Fitting an Antibody to a Macrococcus DUF2922 Protein

A protein surface that mixes oily side chains with exposed polar groups poses a chemical problem: a partner gains by burying the former but pays for stripping water from the latter. This site on a DUF2922 domain-containing protein from Macrococcus presented such a mixture, spread across helix, strand and loop. The binder was an antibody Fv, numbered here sequentially along each chain. None of these antibodies was made or assayed; all structures and outcomes were computed.

Target sequence: MKNLQMNFLTDTGKNYTFTVNQPKHDLTRETVLSVMESIVNSKYFITTAGVPVSIKSAKLVDKVETILFDLEEK

Starting design: VH: QVQLVQSGAEVKKPGSSVKVSCKASGGTFSNSIFGWVRQAPGQGLEWMGVIIVILNSKDYPQRFQGRVTITADESTATAYMELRSLRSDDTAVYYCARNDIDYGFNPLLEYWGQGTLVTVSS VL: DIQMTQSPSSLSASVGDRVTITCRASDMVYYTINWYQHKPGEAPKLLIYSASNLATGVPSRFSGSGSGTDFTLTINNLQPEDFATYYCQQTIGLSASFGGGTKVEIK

Backbone model:
């Protein structure tokens, strides 16, 4: 399952990661960067870590789990 | 001149599902943030969740987690809210509301649809 | 989820009065408070966003203040069209919740 992780620095000096589950398949670097710039420039999006003030990074994470066994499934 | 037009009133049985549509015109649909809010008779406004269209990012309050699905179809410029496993206390007017990504992702609700009455009765 | 406690639940006022409505958040919401006006048969209307900013087309007799957990909506020189129910909404992150509402009725 893929998710998009957008990482920001906040005004309190903390990192904040905005995570999107099942993001659009065709997201581009340009679109993600533009969205992150909108968040930083608006300053209306406030998190428990504070206000995002600069863009750090973004990544798509694709996690694959292989269940070897699960004794709780009967 | 952003406009939101919702689908018509519905009468549903307990245990069924309802899907309310919200057709948007004006502005750029992909830059939209859609929130859904309901009001049961004699009650206040209740938040149901949000979609950020450009990312397909969704968030729901815990009380609706697992029962509500919010989606958007860019090809028809329409947002949807589906509520499953309906109960009589889901009887309410359901509103879609829209904001532009220029407010960041703050789900403040600048433009509102006309509301959709959903009645759940046996 | 953050709980918003709005008070009073109702009040009676006369045209020309100054009305004050408060909201308290159960946890820190910084300045992510929006205020809405709601009249029967109409969709809600945004009045104030981010605690103190007037939405487009809203008269200057409306004002908002506060930060952190305690917030106030003030209506100066109350007008006949201001008799309605008012709601605060917190919006920390993508989360949101409304206060219980304050019904402002004509005395």
């Amino acid at each position: 399952m893929k998710n998009l992780q957008m990482n920001f620095l906040t005004d309190t000096g903390k990192n904040y990661t905005f995570t999107v589950n099942q993001p659009k398949h065709d997201l581009t670097r340009e679109t993600v960067l533009s969205v992150m710039e909108s968040i930083v420039n608006s300053k209306y999006f406030i998190t428990t870590a504070g206000v995002p003030v600069s863009i750090k990074s973004a990544k798509l994470v694709d996690k694959v789990e292989t269940i070897l066994f699960d004794l709780e499934e009967k | 001149q952003v406009q939101l037009v919702q689908s018509g009133a519905e009468v549903k049985k307990p245990g069924s599902s309802v899907k309310v549509s919200c057709k948007a015109s004006g502005g750029t649909f992909s830059n939209s943030i859609f929130g859904w809010v309901r009001q049961a008779p004699g009650q206040g406004l209740e938040w149901m969740g949000v979609i950020i269209v450009i990312l397909n990012s969704k968030d729901y309050p815990q009380r609706f987690q697992g029962r509500v699905t919010i989606t958007a179809d860019e090809s028809t410029a329409t947002a949807y809210m589906e509520l499953r496993s309906l109960r009589s206390d889901d009887t309410a007017v359901y509103y879609c509301a829209r904001n532009d990504i220029d407010y960041g992702f703050n789900p403040l609700l600048e433009y509102w649809g006309q509301g959709t009455l959903v009645t759940v009765s046996s | 989820d953050i709980q918003m406690t709005q008070s009073p639940s109702s009040l009676s006022a006369s045209v020309g009065d100054r009305v004050t409505i408060t909201c308290r958040a159960s946890d820190m919401v910084y300045y992510t408070i929006n205020w809405y006006q709601h009249k029967p048969g109409e969709a809600p209307k945004l009045l104030i966003y981010s605690a103190s900013n007037l939405a487009t087309g809203v008269p200057s007799r409306f004002s908002g203040s506060g930060s952190g957990t305690d917030f106030t909506l003030t209506i100066n020189n109350l007008q006949p069209e201001d008799f309605a129910t008012y709601y605060c909404q917190q919006t920390i992150g993508l989360s949101a919740s409304f206060g219980g509402g304050t019904k402002v009725e004509i005395k």

In the starting model, heavy-chain F105 in CDR-H3 lay against target F18, V35, I39 and F45. Heavy-chain L55 in CDR-H2 met target V20, L27 and V35 and formed a backbone hydrogen bond with target K24, which also made a salt bridge with heavy-chain E74. Light-chain CDR-L1 and CDR-L3 gathered around the target loop bearing I46.

In round 1, the heavy-chain Y103E variant showed better predicted binding. The CDR-H3 tyrosine had rested on target Y44, which the glutamate only grazed. The contacts did not explain the gain, although a charged side chain may have suited a position open to water. This variant became the working design.

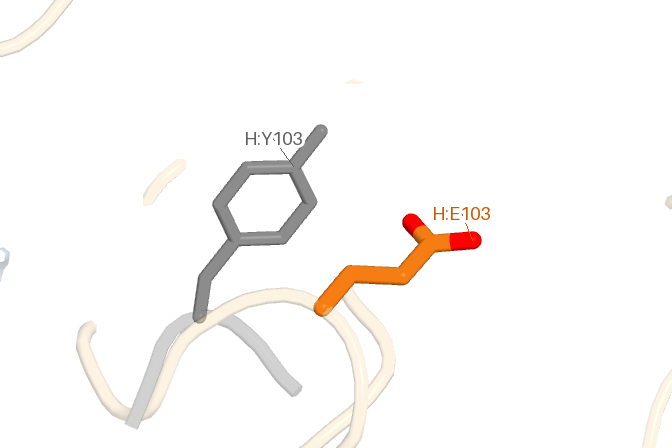
Heavy-chain Y103E, with the old binder overlaid on the new pose; old side chains are gray, new ones orange and target residues blue, though none is near enough to appear here. Dashes in these pictures mark polar contacts in a single prediction; the text follows the consensus of the predictions, so the two can differ.

In round 2, heavy-chain G104N/F105T with light-chain T32I greatly weakened predicted binding. Heavy-chain T105 gave up the phenylalanine's hydrophobic contacts and a backbone hydrogen bond to target S42, and heavy-chain N104 found no lasting partner. Light-chain I32 still met target I46. Loss of the ring was a likely cause, though not isolated, and the mutations were discarded.

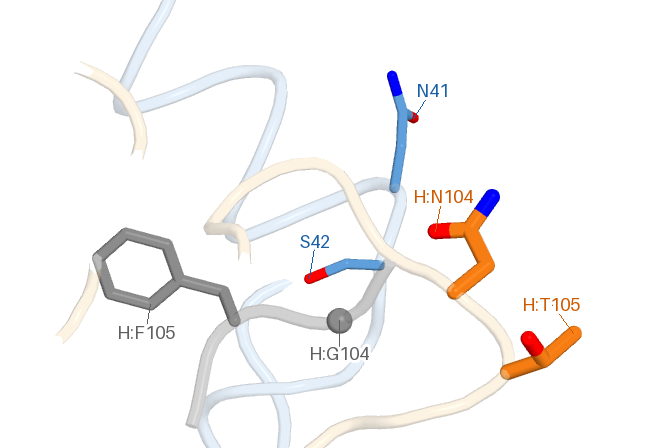
Heavy-chain G104N/F105T near target N41 and S42, with the old binder overlaid on the new pose.

Round 3 examined heavy-chain I54A/L55F/N106L, and the prediction was sharply reduced binding. Heavy-chain F55 reached further, to target L4, M6 and V32, while A54 drew back from target T31 and L106 traded a hydrogen bond to target Y44 for contact with target F45. The salt bridge to target K24 and hydrogen bonds to target Q22 and S38 also vanished. Added hydrophobic contact apparently failed to repay these losses, and the working design stood.

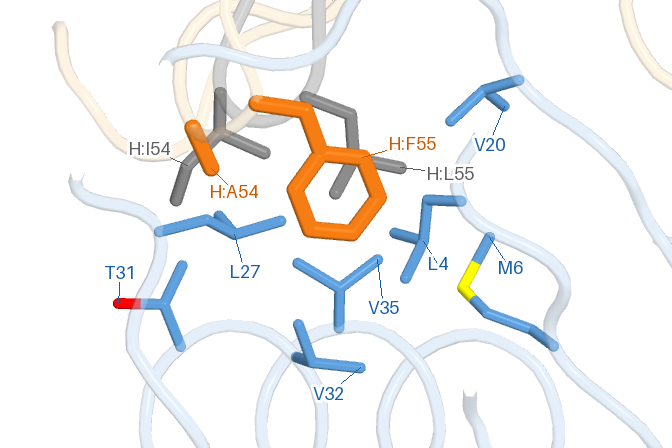
Heavy-chain I54A/L55F among target L4, M6, V20, L27, T31, V32 and V35.

In round 4, heavy-chain S57Y/F105H with light-chain Y49Q rendered the antibody a less potent binder in the model. The new tyrosine added contact with target F18, but the histidine left the hydrophobic cluster for target Y44, which light-chain framework position 49 no longer held. The more polar ring probably suited the cluster poorly. None of these mutations was kept.

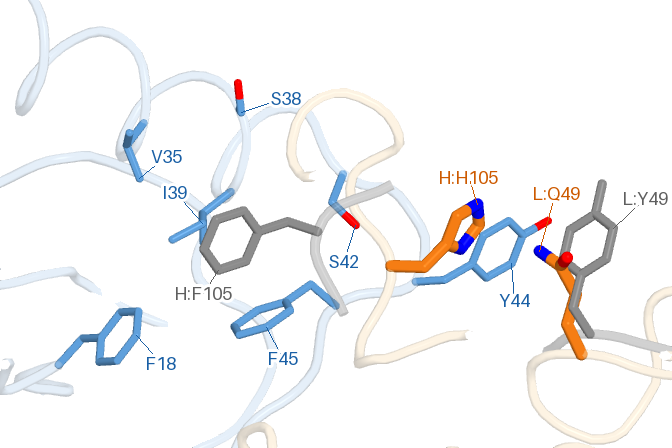
Heavy-chain F105H and light-chain Y49Q with target F18, V35, S38, I39, S42, Y44 and F45.

In round 5, heavy-chain I54V appeared to leave modelled binding no better or worse. The shorter side chain loosened its contact with target T31, and heavy-chain I101 lost its backbone hydrogen bond to target S38, suggesting that neither interaction was decisive. Isoleucine was retained.

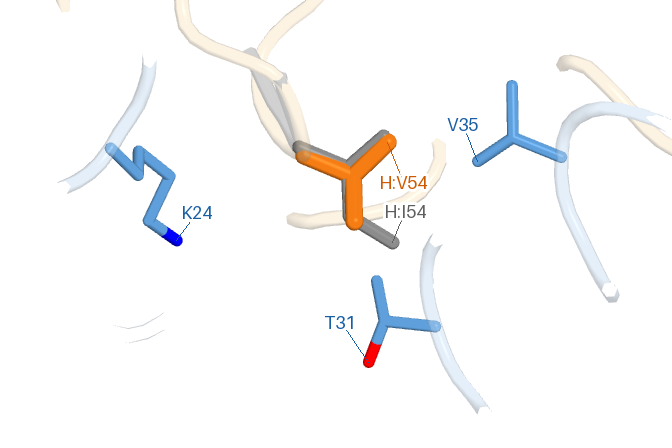
Heavy-chain I54V beside target K24, T31 and V35.

In round 6, the light-chain Y31F/S50D/L94F variant showed much poorer predicted binding and was set aside. Each position kept its packing partners, but light-chain F31, lacking a hydroxyl, lost the hydrogen bond to the backbone of target K43. Heavy-chain F105 also parted from target F18. The missing bond, crowding by light-chain F94 or the new charge against target Y44 could each have contributed.

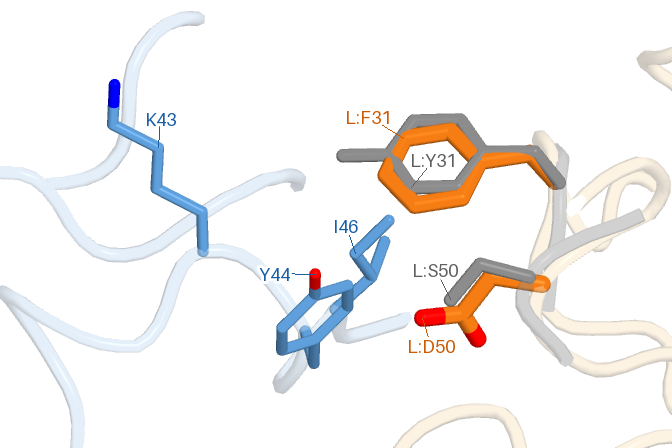
Light-chain Y31F/S50D beside target K43, Y44 and I46.

In round 7, heavy-chain F105Q severely weakened predicted binding. Where phenylalanine had joined target F18, V35, I39 and F45, glutamine merely brushed target S42, and hydrogen bonds to target K24 and Y44 were lost elsewhere. This single mutation isolated the position's importance, presumably because an amide is costly to bury among hydrocarbon side chains. Phenylalanine stayed.

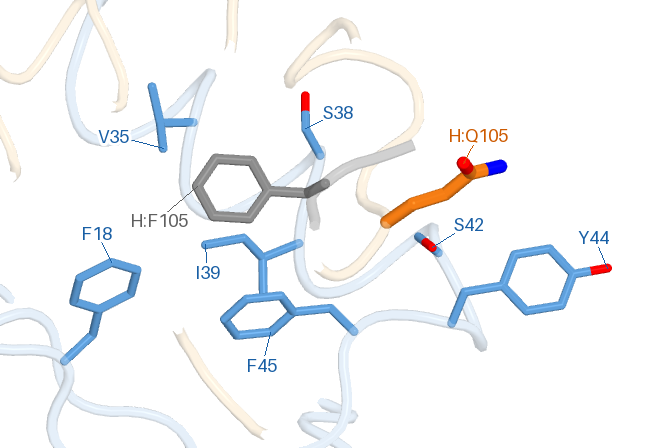
Heavy-chain F105Q with target F18, V35, S38, I39, S42, Y44 and F45.

Round 8 examined heavy-chain S57A with light-chain Y30F/T32A, and the prediction was enhanced binding. Heavy-chain A57 touched target F18 as well as V20. Light-chain F30 extended from target I46 to T48 and G50, while light-chain A32 stayed on target I46. Elsewhere, heavy-chain I52 and I101 engaged target F18 and V35 respectively, and light-chain Y31 reached target V51. Each mutation removed a hydroxyl, plausibly easing burial, but their shares could not be separated. All three entered the working design.

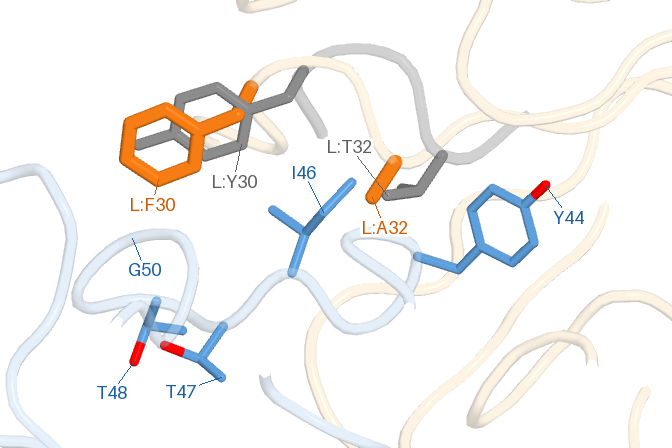
Light-chain Y30F/T32A with target Y44, I46, T47, T48 and G50.

In round 9, heavy-chain N106T appeared to leave modelled binding about the same. Threonine settled against target Y44, which asparagine had by then only skimmed, but heavy-chain I52 and I101 lost their contacts. These changes may have offset each other, and asparagine remained.

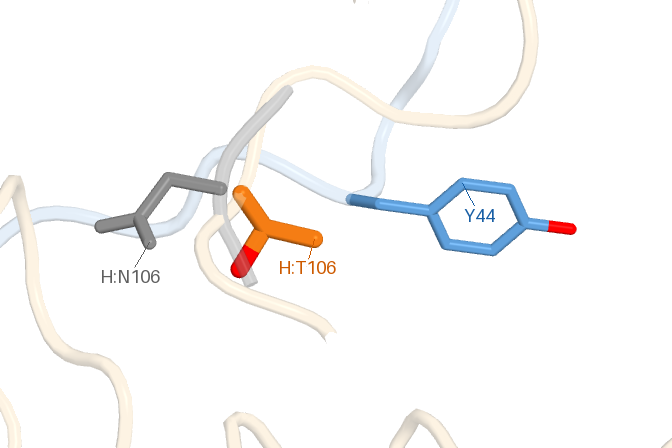
Heavy-chain N106T beside target Y44.

In round 10, the light-chain V29I variant showed essentially unchanged predicted binding. Both side chains scarcely reached target I46 from CDR-L1, so the extra carbon seemingly had little to bury. The mutation was not adopted.

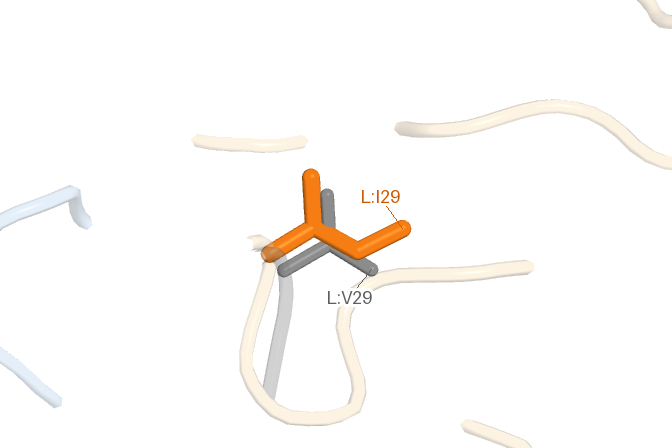
Light-chain V29I, with no target residue near enough to appear.

In round 11, heavy-chain I52P/G104R with light-chain Y49L weakened predicted binding. The arginine and leucine both lay against target Y44, but proline gave up target F18, and heavy-chain L55 lost its backbone bond to target K24. Proline restricts backbone geometry and may have distorted CDR-H2, though its effect was not isolated. The working design was unchanged.

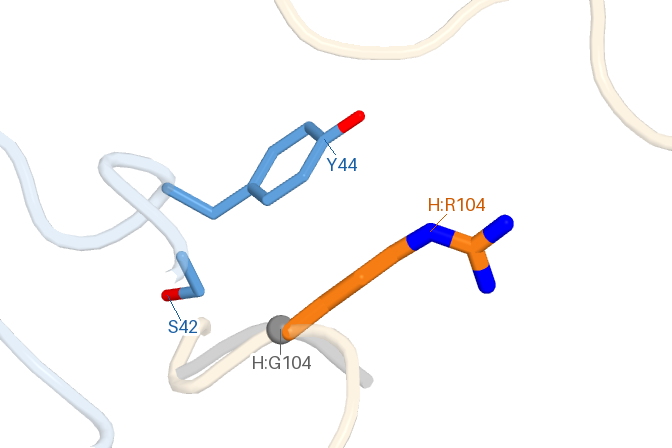
Heavy-chain G104R beside target S42 and Y44.

Round 12 examined heavy-chain I54T/F105L with light-chain Y49D, and the prediction was reduced binding. The leucine held target F18, I39 and F45 but fell short of V35. The threonine contacted target V35 in place of T31, and the aspartate remained against target Y44. Incomplete filling of the cluster or a partly buried charge could have explained the decline. The set was dropped.

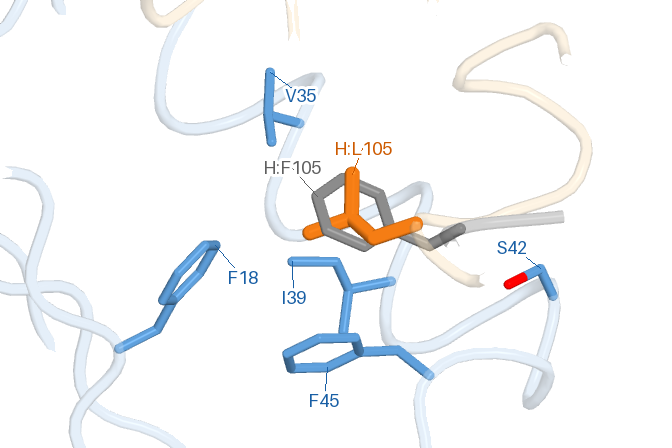
Heavy-chain F105L among target F18, V35, I39, S42 and F45.

In round 13, light-chain L94I rendered the antibody neither more nor less potent in predicted binding. The isomer kept target F18 and added F45, while contacts with target V35 and V51 lapsed elsewhere. This CDR-L3 position seemed to accept either shape, and leucine was kept.

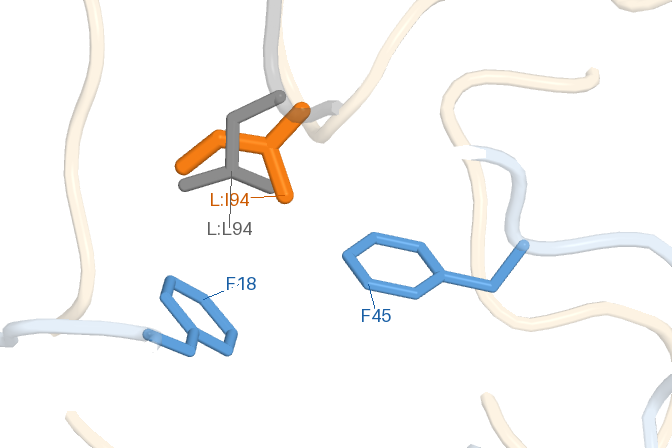
Light-chain L94I beside target F18 and F45.

In round 14, heavy-chain I52D appeared to leave modelled binding far worse. Aspartate lost the isoleucine's contact with target F18, and heavy-chain I54 and I101 disengaged from the target helix. A carboxylate was probably too strongly hydrated to sit by this nonpolar surface. Isoleucine stayed.

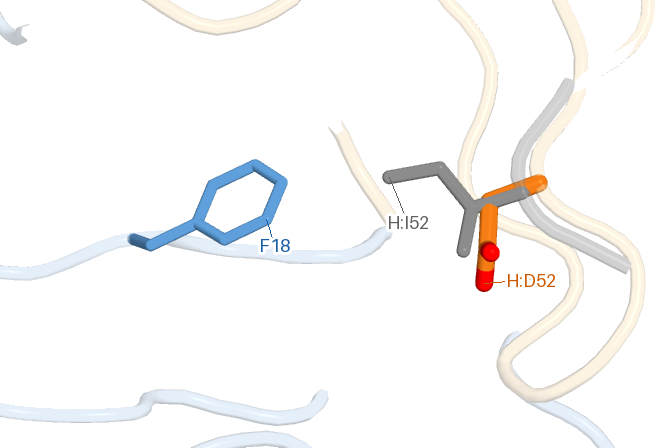
Heavy-chain I52D near target F18.

In round 15, the heavy-chain A57S/E103I/L108I variant showed poorer predicted binding and was not kept. The mutated residues' contacts hardly changed: serine still met target F18 and V20, position 103 grazed target Y44, and position 108 had no stable partner. However, heavy-chain F105 lost target F18 even as heavy-chain L55 gained it, and contacts with target V35 and V51 lapsed. Restoring the hydroxyl or removing the charge may have undone earlier gains.

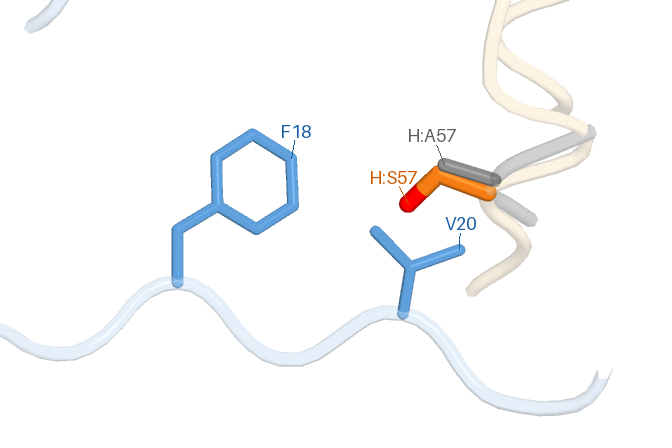
Heavy-chain A57S beside target F18 and V20.

The best design was therefore that of round 8, carrying heavy-chain S57A/Y103E and light-chain Y30F/T32A. It was predicted to bind far better than the starting antibody, and its interface was modelled with confidence.

Final design: VH: QVQLVQSGAEVKKPGSSVKVSCKASGGTFSNSIFGWVRQAPGQGLEWMGVIIVILNAKDYPQRFQGRVTITADESTATAYMELRSLRSDDTAVYYCARNDIDEGFNPLLEYWGQGTLVTVSS VL: DIQMTQSPSSLSASVGDRVTITCRASDMVFYAINWYQHKPGEAPKLLIYSASNLATGVPSRFSGSGSGTDFTLTINNLQPEDFATYYCQQTIGLSASFGGGTKVEIK

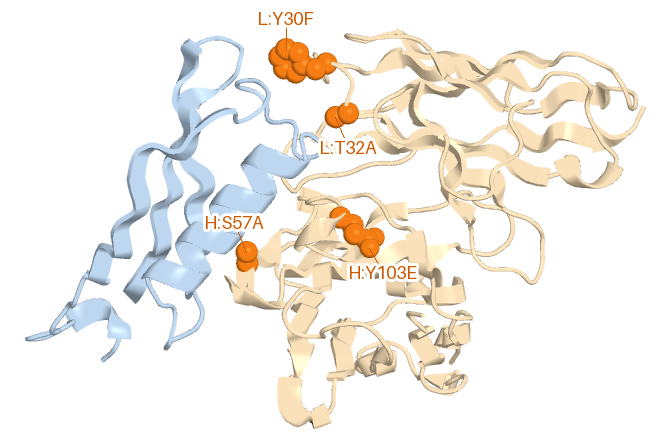
The whole final complex, with the target pale blue, the binder pale orange and side chains that differ from the start as orange spheres.

Overall, the predictions favored nonpolar coverage of target F18, V35, I39 and F45. The clearest requirements were phenylalanine at heavy-chain 105 and a hydrophobic residue such as isoleucine at heavy-chain 52, with leucine or isoleucine accepted at light-chain 94. Alanine at heavy-chain 57, phenylalanine at light-chain 30 and alanine at light-chain 32 were favored as a group, and glutamate was preferred to tyrosine at the peripheral heavy-chain 103. The favored design also preserved polar links from heavy-chain L55 and E74 to target K24, from heavy-chain N56 to target Q22, and from light-chain G93 to target I46. Conservative swaps at heavy-chain 54 and 106 or light-chain 29 offered little. The predictions argued against polar or charged side chains facing the hydrophobic cluster and, more tentatively, against added bulk that came at the expense of the surrounding polar links.